# Designing a Nanobody Against a Phage Major Capsid Protein

The target is a phage major capsid protein from Lachnospiraceae, possibly one domain of it. The binder is a nanobody, numbered here straight along its chain.

Target sequence: MSTVLELMEKRKKAWETAKAFLDSRRGSDGLISAEDNATYERMEADVVALGKEIERLQRQAAIDAELTKATSEPIKDKPGMKPGDNAHVW

Starting binder: EVQLVESGGGLVQPGGSLRLSCAASGRSISDYNMAWFRQAPGQEREFVAGIDRKEGTRLYADSVRGRFTNSRDNSKNTLYLQMNSLRAEDTAVYYCAAIDSDLMFPLLDPDDYDYWGQGTLVTVSS

This is the structural model for those sequences.
Amino acid sequence: MSTVLELMEKRKKAWETAKAFLDSRRGSDGLISAEDNATYERMEADVVALGKEIERLQRQAAIDAELTKATSEPIKDKPGMKPGDNAHVW
Amino acid sequence: EVQLVESGGGLVQPGGSLRLSCAASGRSISDYNMAWFRQAPGQEREFVAGIDRKEGTRLYADSVRGRFTNSRDNSKNTLYLQMNSLRAEDTAVYYCAAIDSDLMFPLLDPDDYDYWGQGTLVTVSS
Repeated sequence: MSTVLELMEKRKKAWETAKAFLDSRRGSDGLISAEDNATYERMEADVVALGKEIERLQRQAAIDAELTKATSEPIKDKPGMKPGDNAHVW
Repeated sequence: EVQLVESGGGLVQPGGSLRLSCAASGRSISDYNMAWFRQAPGQEREFVAGIDRKEGTRLYADSVRGRFTNSRDNSKNTLYLQMNSLRAEDTAVYYCAAIDSDLMFPLLDPDDYDYWGQGTLVTVSS
């Protein structure tokens, strides 16, 4: 879906940005300042937040697919269908 | 929708200082991540400085770190860029930009910003 694809691209870009920042600020001892670490952790929080939203959207799509599959079964919509089988489900 | 108008550009000698202003109307700047970008002739727009709305985290391009200071004045609905120790390579049109997002990563990429000012020219020349 286009929204999930957009979020996946944003997450990839956010992570590439966070890595580049960390690498650019890392000293010869492999460490960064407390201020730069706070900035990096803020960037990392974006990556985590995007990941959570992607997972939510994927879970919603799976639920929608299951409910649509159950609603659209030919037997329920053809000979033998009972009253109420055409109701929208969630 | 927010409208942005930059001002404060001009001609300055190397080593000099300028303060750019980005006055906003229509909506509060506290609703947006805000950034400064610049564009020299024949170059792509380049991130200069940004501030996120959620925690006020400031980020600077390495080329300006220690010389430029980005700040907000919510009471005047204005974003400022204090530019010190100016160099010839700082010559560019400077743009103010805003995006309605809680995510910090848009601060760095001009393609992620929805609202832009018209730009103000800064020329650093002896």

The site poses a mixed chemical problem. It is helical and rich in positive charge (Lys10, Lys13, Arg25, Arg42), with acids at Asp36 and Asp46 and greasy patches around Phe21, Met43 and Leu50. A binder must answer the charges and still cover the grease. The starting nanobody tries this mainly with its second and third binding loops, CDR2 and CDR3.

Every structure and every verdict below comes from computation; nothing was measured in a lab.

## Trial 1: F105D + D109N

Phe105 and Asp109 both sit in the binder's CDR3. How do F105D + D109N, made together, change binding to the target?

Result: They are predicted to erode it, and the incumbent stays.

In the incumbent, Phe105 covers the target's Lys10, Lys13 and Ala14, while Asp109 forms a salt bridge with Lys13. The variant has no reliable modelled pose. One swap removes an aromatic ring and the other a negative charge facing a lysine, a likely double cost, though the trial cannot divide the blame.

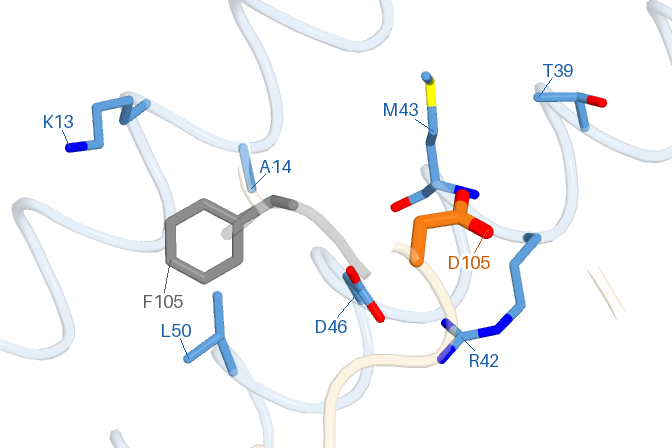
F105D, laid onto the earlier design's pose, near target residues Lys13, Ala14 and Asp46, with the old side chain gray, the new one orange and the target blue. In every panel, a dashed line is a polar contact in that particular model; only those that persist from model to model count as bonds in the text.

## Trial 2: L59Y + F105H

I only have budget for variants that improve binding. Does L59Y + F105H, one swap in CDR2 and one in CDR3, qualify?

Result: It doesn't; predicted binding goes down, and the incumbent stays.

Leu59 rests on the target's Phe21 and Met43, and Phe105 on the Lys10, Lys13 and Ala14 patch. The model cannot place the variant dependably. Histidine is more polar than phenylalanine and can carry positive charge, which probably suits a lysine-rich patch poorly. The effect of L59Y stays unresolved.

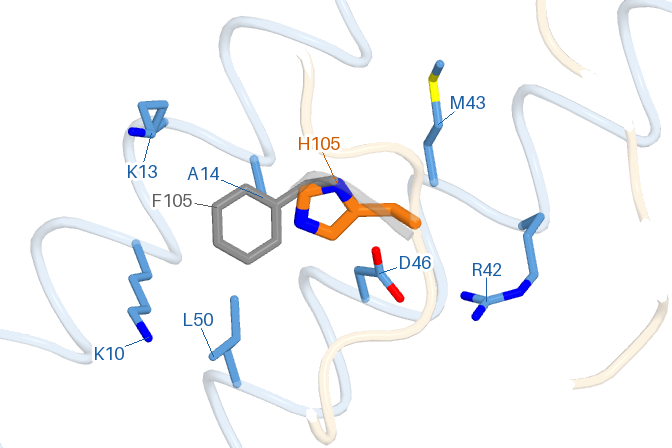
F105H, laid onto the earlier design's pose, near target residues Lys10, Lys13 and Ala14.

## Trial 3: M104P + F105V

How is the favourability of binding affected by M104P + F105V, two neighbours in CDR3?

Result: It is predicted to go down, so the incumbent is unchanged.

Met104 lies against the target's Arg42 and Met43, and its backbone hydrogen-bonds to Asp46. Phe105 has a backbone bond to Asp46 too. No trustworthy pose emerges for the variant. Valine is much smaller than phenylalanine, so lost coverage is a plausible factor, but proline changes at the same time.

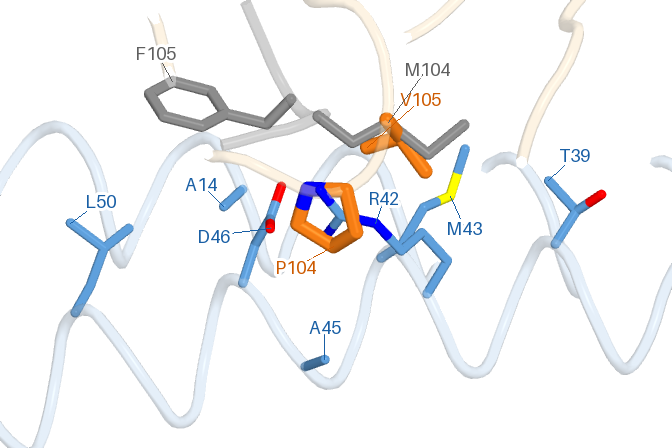
M104P and F105V, laid onto the earlier design's pose, near target residues Arg42, Met43 and Asp46.

## Trial 4: F105Y

Could I trouble you to assess whether F105Y, alone, makes this a better or a worse binder?

Result: A worse binder, by prediction; the incumbent holds.

This swap keeps the ring and adds a hydroxyl. Phe105 touches Lys10, Lys13 and Ala14 on the target, but the tyrosine version has no pose firm enough to compare. The contacts therefore don't explain the drop.

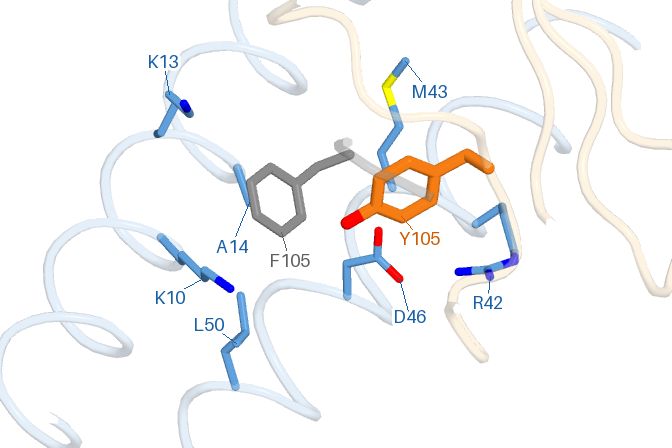
F105Y, laid onto the earlier design's pose, near target residues Lys10, Lys13 and Ala14.

## Trial 5: L103I + F105L

How does L103I + F105L, again within CDR3, change binding to the target?

Result: It is expected to weaken binding, and the incumbent stays.

Leu103 sits against the target's Asp46 and Leu50, while Phe105 covers Lys10, Lys13 and Ala14. The variant's placement is too uncertain to read. Both new residues are greasy, so hydrophobicity is kept; the loss of the aromatic ring may matter, but L103I could also contribute.

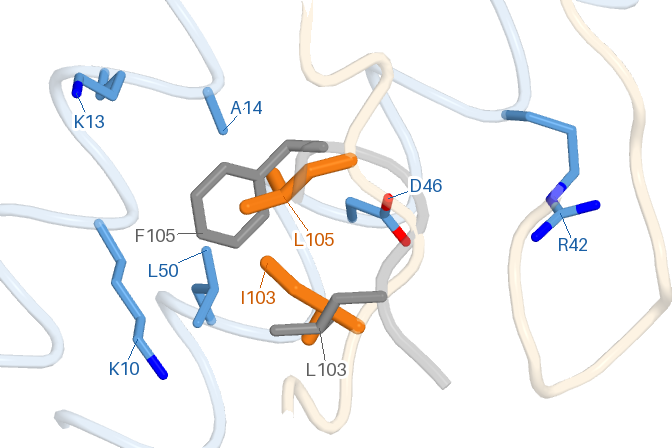
L103I and F105L near target residues Lys10, Lys13, Asp46 and Leu50.

## Trial 6: L59Q

With a budget only for improvements, does L59Q in CDR2 qualify?

Result: It doesn't; modelled binding goes down, and the incumbent stays.

Leu59 meets the target's Phe21 and Met43, both hydrophobic. Glutamine brings a polar group to that greasy pair, a likely mismatch. No dependable pose shows what replaces the old contacts, but here the swap stands alone, so the loss belongs to it.

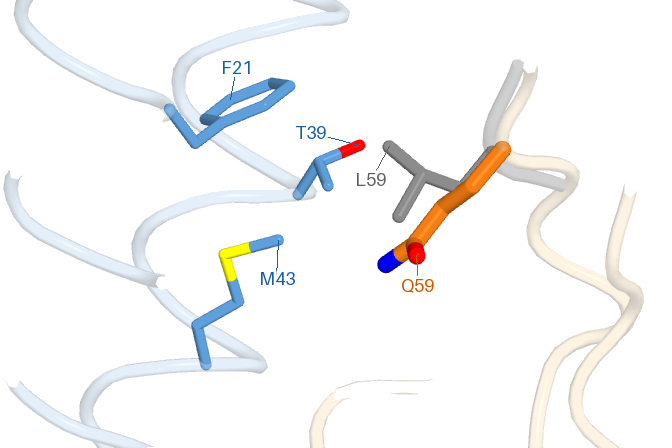
L59Q near target residues Phe21, Thr39 and Met43.

## Trial 7: M104F

How is the favourability of binding affected by M104F in CDR3?

Result: It is predicted to go up, and M104F joins the incumbent.

Met104 touches the target's Arg42 and Met43. Phe104 keeps both, adds Thr39, and retains the backbone hydrogen bond to Asp46. Nearby, Phe105 gains Thr17, while Leu59 loses Met43 and Leu108 loses Thr17. The larger aromatic side chain probably covers this patch more fully.

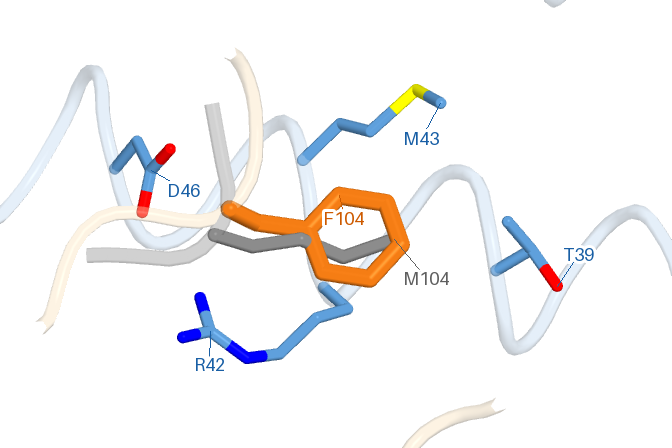
M104F near target residues Thr39, Arg42, Met43 and Asp46.

## Trial 8: L59N

Is the binder better or worse with L59N in the new background?

Result: Worse, according to the prediction; the incumbent stays.

Leu59 now rests on the target's Phe21 alone. Asparagine is smaller and polar, so it likely makes a poor partner for that aromatic ring. The model offers no settled pose for the variant.

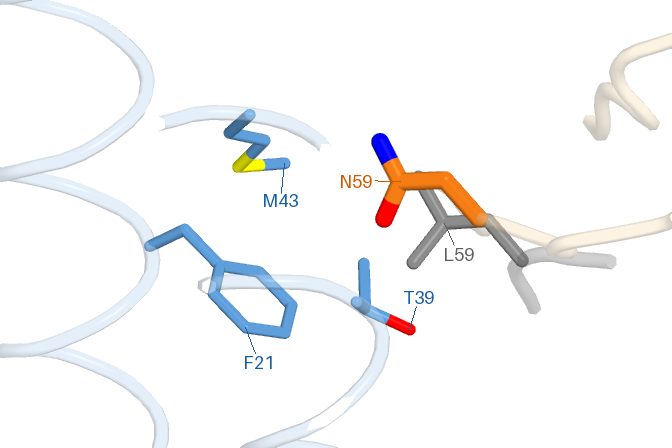
L59N near target residues Phe21, Thr39 and Met43.

## Trial 9: T57I + L59N + F105Y

How does T57I + L59N + F105Y, spanning CDR2 and CDR3, change binding to the target?

Result: It erodes predicted binding, and the incumbent stays.

Thr57 only grazes the target's Thr39 and Arg42. Leu59 meets Phe21, and Phe105 spans Lys10, Lys13, Ala14, Thr17 and Asp46. The variant has no pose to rely on. L59N lowered the prediction by itself in this background, so it is a reasonable suspect, but the other two swaps cannot be judged here.

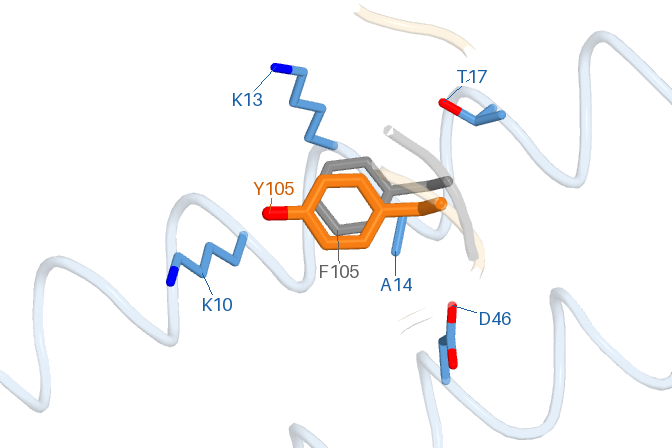
F105Y near target residues Lys10, Lys13, Ala14, Thr17 and Asp46.

## Trial 10: T57V + F104T + L107I

Does T57V + F104T + L107I qualify for a budget reserved for improvements?

Result: It doesn't; binding is predicted to go down, leaving the incumbent in place.

The whole pose shifts. Thr104 keeps the backbone bond to the target's Asp46 and adds another hydrogen bond there, but gives up Thr39, Arg42 and Met43. Val57 still makes only light contact, and Ile107 newly reaches Lys13. Elsewhere, Asp52 loses its salt bridge with Arg42 and Asp102 its backbone bond to the same residue. Those losses plausibly outweigh the gains; no single swap can be blamed.

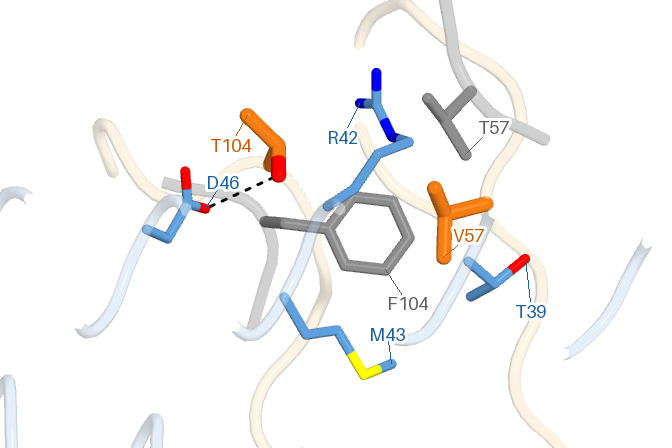
T57V and F104T near target residues Thr39, Arg42, Met43 and Asp46.

## Trial 11: F105Q

How is the favourability of binding affected by F105Q alone?

Result: It is predicted to go down sharply; the incumbent stays.

Phe105 covers the target's Lys10, Lys13, Ala14, Thr17 and Asp46. Glutamine is polar but uncharged and has no ring, so it probably cannot replace that broad coverage. The variant's pose is too unsure to show more.

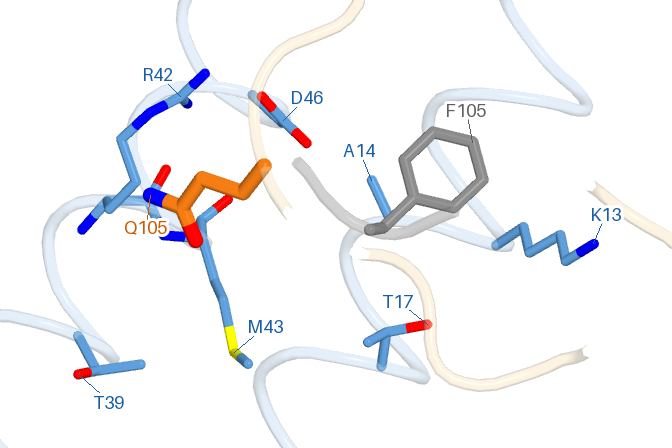
F105Q, laid onto the earlier design's pose, near target residues Lys13, Ala14, Thr17 and Asp46.

## Trial 12: L103V + F104Y + F105H

Would L103V + F104Y + F105H, three neighbours in CDR3, give a better or a worse binder?

Result: A much worse one, the model predicts; the incumbent stays.

Together these residues cover the target from Lys10 to Leu50, with Phe104 on Thr39, Arg42 and Met43. No credible pose survives the triple change. Smaller bulk at 103 and more polarity at 104 and 105 may all contribute, in shares that cannot be separated.

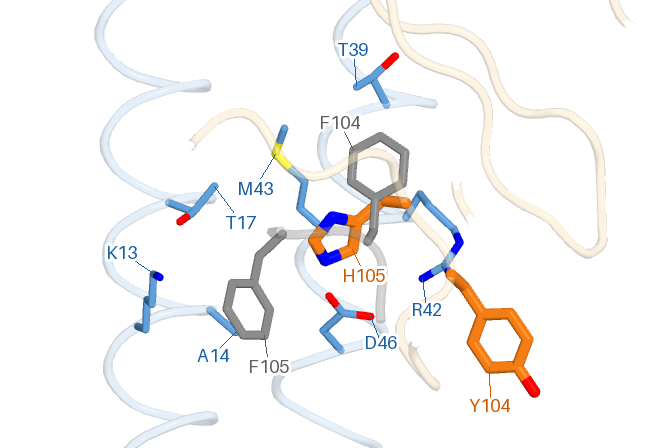
F104Y and F105H, laid onto the earlier design's pose, near target residues Lys13, Arg42, Met43 and Asp46.

## Trial 13: L59N + D102E + L103M

How does L59N + D102E + L103M change binding to the target?

Result: It greatly weakens predicted binding, and the incumbent stays.

Leu59 touches the target's Phe21, Asp102 makes a backbone hydrogen bond to Arg42, and Leu103 rests on Asp46 and Leu50. The variant cannot be placed with confidence. L59N is costly alone, but whether D102E or L103M deepens the loss is unknown.

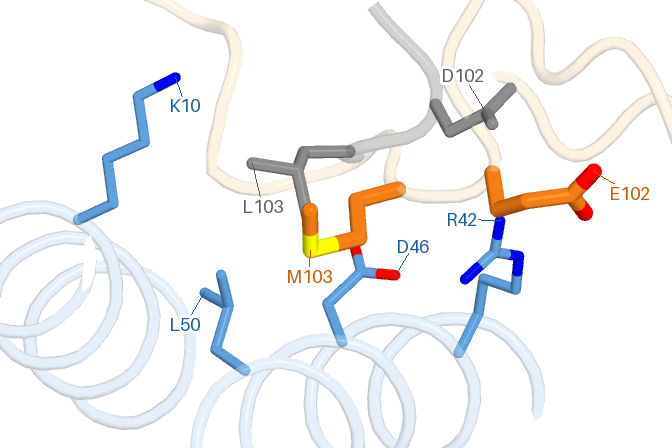
D102E and L103M near target residues Lys10, Arg42, Asp46 and Leu50.

## Trial 14: K54M + T57L

Does K54M + T57L, both in CDR2, qualify as an improvement worth paying for?

Result: It doesn't; predicted binding falls a long way, and the incumbent stays.

Lys54 lightly touches the target's Arg42, and Thr57 lightly touches Thr39 and Arg42. Such slight contacts don't explain so large a drop, and the variant has no firm pose to help.

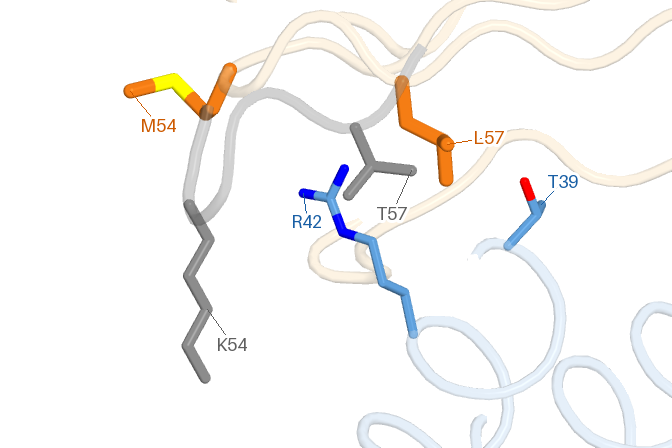
K54M and T57L near target residues Thr39 and Arg42.

## Trial 15: T57I + R58S + F105Y

How is the favourability of binding affected by T57I + R58S + F105Y?

Result: It is predicted to go up, and all three swaps join the incumbent.

Ile57 turns a glancing touch on the target's Thr39 and Arg42 into fuller contact, perhaps because it offers more nonpolar surface. Ser58 still only brushes Thr39. Tyr105 keeps Lys10, Lys13, Ala14 and Thr17, plus the backbone bond to Asp46. Leu59 regains Met43, while Asp112 loses its salt bridge with Lys13. The gain belongs to the trio, not to any one member.

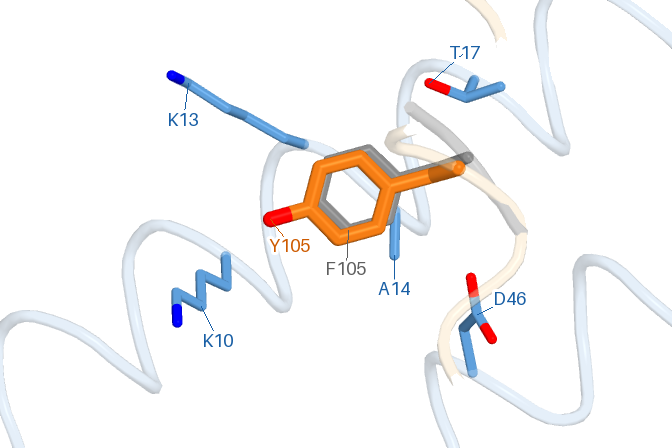
F105Y near target residues Lys10, Lys13, Ala14, Thr17 and Asp46.

## Trial 16: L59N

Does L59N make the new incumbent a better or a worse binder?

Result: A far worse one, by prediction; the incumbent stays.

Leu59 rests on the target's Phe21 and Met43; Asn59 merely skims them and Thr39. Pro106 gains Thr17 and Met43, but Arg65 loses a salt bridge with Asp36, Glu55 loses Arg42, and Phe104 loses Thr39. A small polar side chain likely leaves the greasy patch poorly covered.

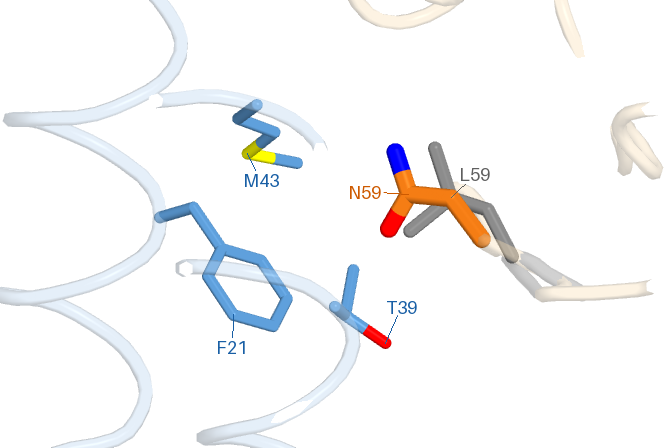
L59N near target residues Phe21, Thr39 and Met43.

## Trial 17: G56D + Y113M

How does G56D + Y113M, one swap in CDR2 and one in CDR3, change binding to the target?

Result: It boosts predicted binding, and both swaps join the incumbent.

Neither position has steady contact with the target before or after. Nearby, Ser58 gains a backbone hydrogen bond to Thr39, while Glu55 loses Arg42 and Phe104 loses Thr39. These mixed changes don't clearly explain the gain, nor show which swap matters.

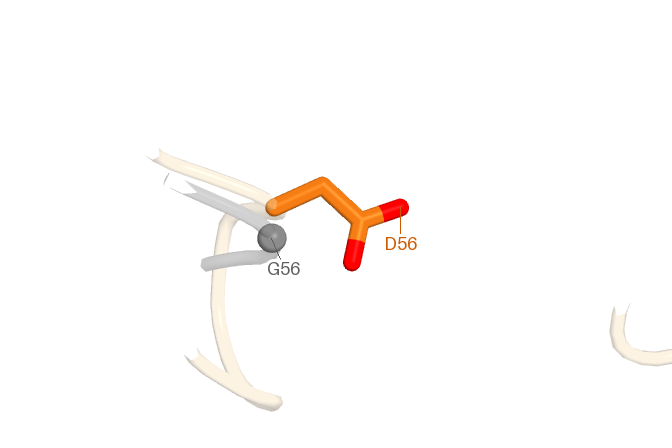
G56D, with no target residue close enough to be drawn.

## Trial 18: F104L

Does F104L qualify for a budget that covers only improvements?

Result: It doesn't; predicted binding goes down, and the incumbent stays.

Phe104 covers the target's Arg42 and Met43. Leu104 keeps Arg42 and the backbone bond to Asp46 but loses Met43, and Ser58 loses its backbone bond to Thr39. Leucine is greasy but smaller and has no ring, which probably reduces coverage.

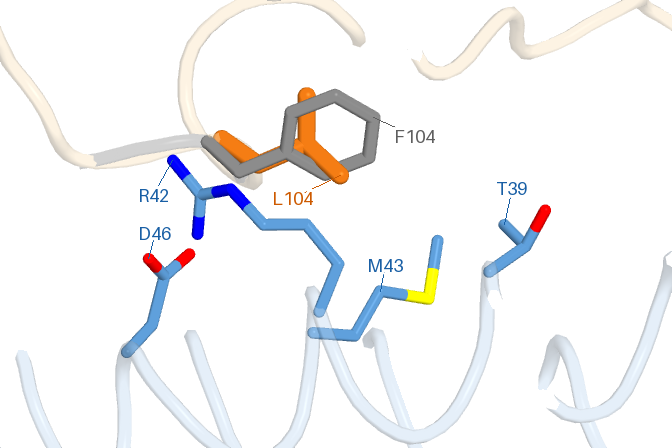
F104L near target residues Thr39, Arg42, Met43 and Asp46.

## The overall best design

The overall best is the incumbent from G56D + Y113M, which also carries M104F and T57I + R58S + F105Y. It is predicted to bind far better than the start, with moderate confidence in its modelled interface.

Final binder: EVQLVESGGGLVQPGGSLRLSCAASGRSISDYNMAWFRQAPGQEREFVAGIDRKEDISLYADSVRGRFTNSRDNSKNTLYLQMNSLRAEDTAVYYCAAIDSDLFYPLLDPDDMDYWGQGTLVTVSS

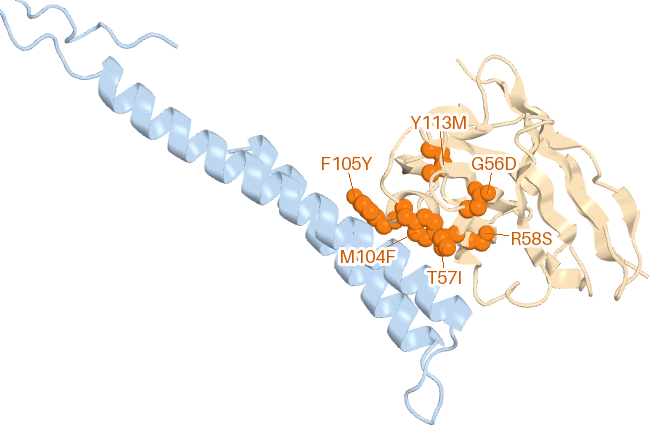
The whole final complex, with the target pale blue, the binder pale orange and the side chains that differ from the start shown as orange spheres.

## What this target wants from a binder

The predictions favor leucine at binder position 59, against the target's Phe21 and Met43. Asparagine and glutamine each fail there alone; tyrosine was tried only alongside another swap.

Position 104 favors phenylalanine, which beats methionine and leucine in single swaps over Arg42 and Met43. Proline, threonine and tyrosine appear only in losing groups.

Position 105 seems to want an aromatic ring over Lys13, Ala14 and Thr17. Glutamine fails badly alone, and aspartate, histidine, valine and leucine fail in company. Tyrosine is less clear: it loses alone in the starting design, yet belongs to a winning trio later.

Leucine at 103 is the safest choice against Asp46 and Leu50, though its replacements were never tested alone. Isoleucine at 57 looks promising beside Thr39 and Arg42, but it has won only in company, and valine and leucine there sat in losing groups.

For charge, the final model keeps Asp52 paired with Arg42 and Asp109 with Lys13. Keeping both acids is sensible, though neither was tested alone. Asp112's salt bridge seems dispensable, since a better-ranked design lost it.

Above all, avoid small or polar replacements where the binder covers grease, and treat the gain from G56D + Y113M as real only in prediction, its cause still open.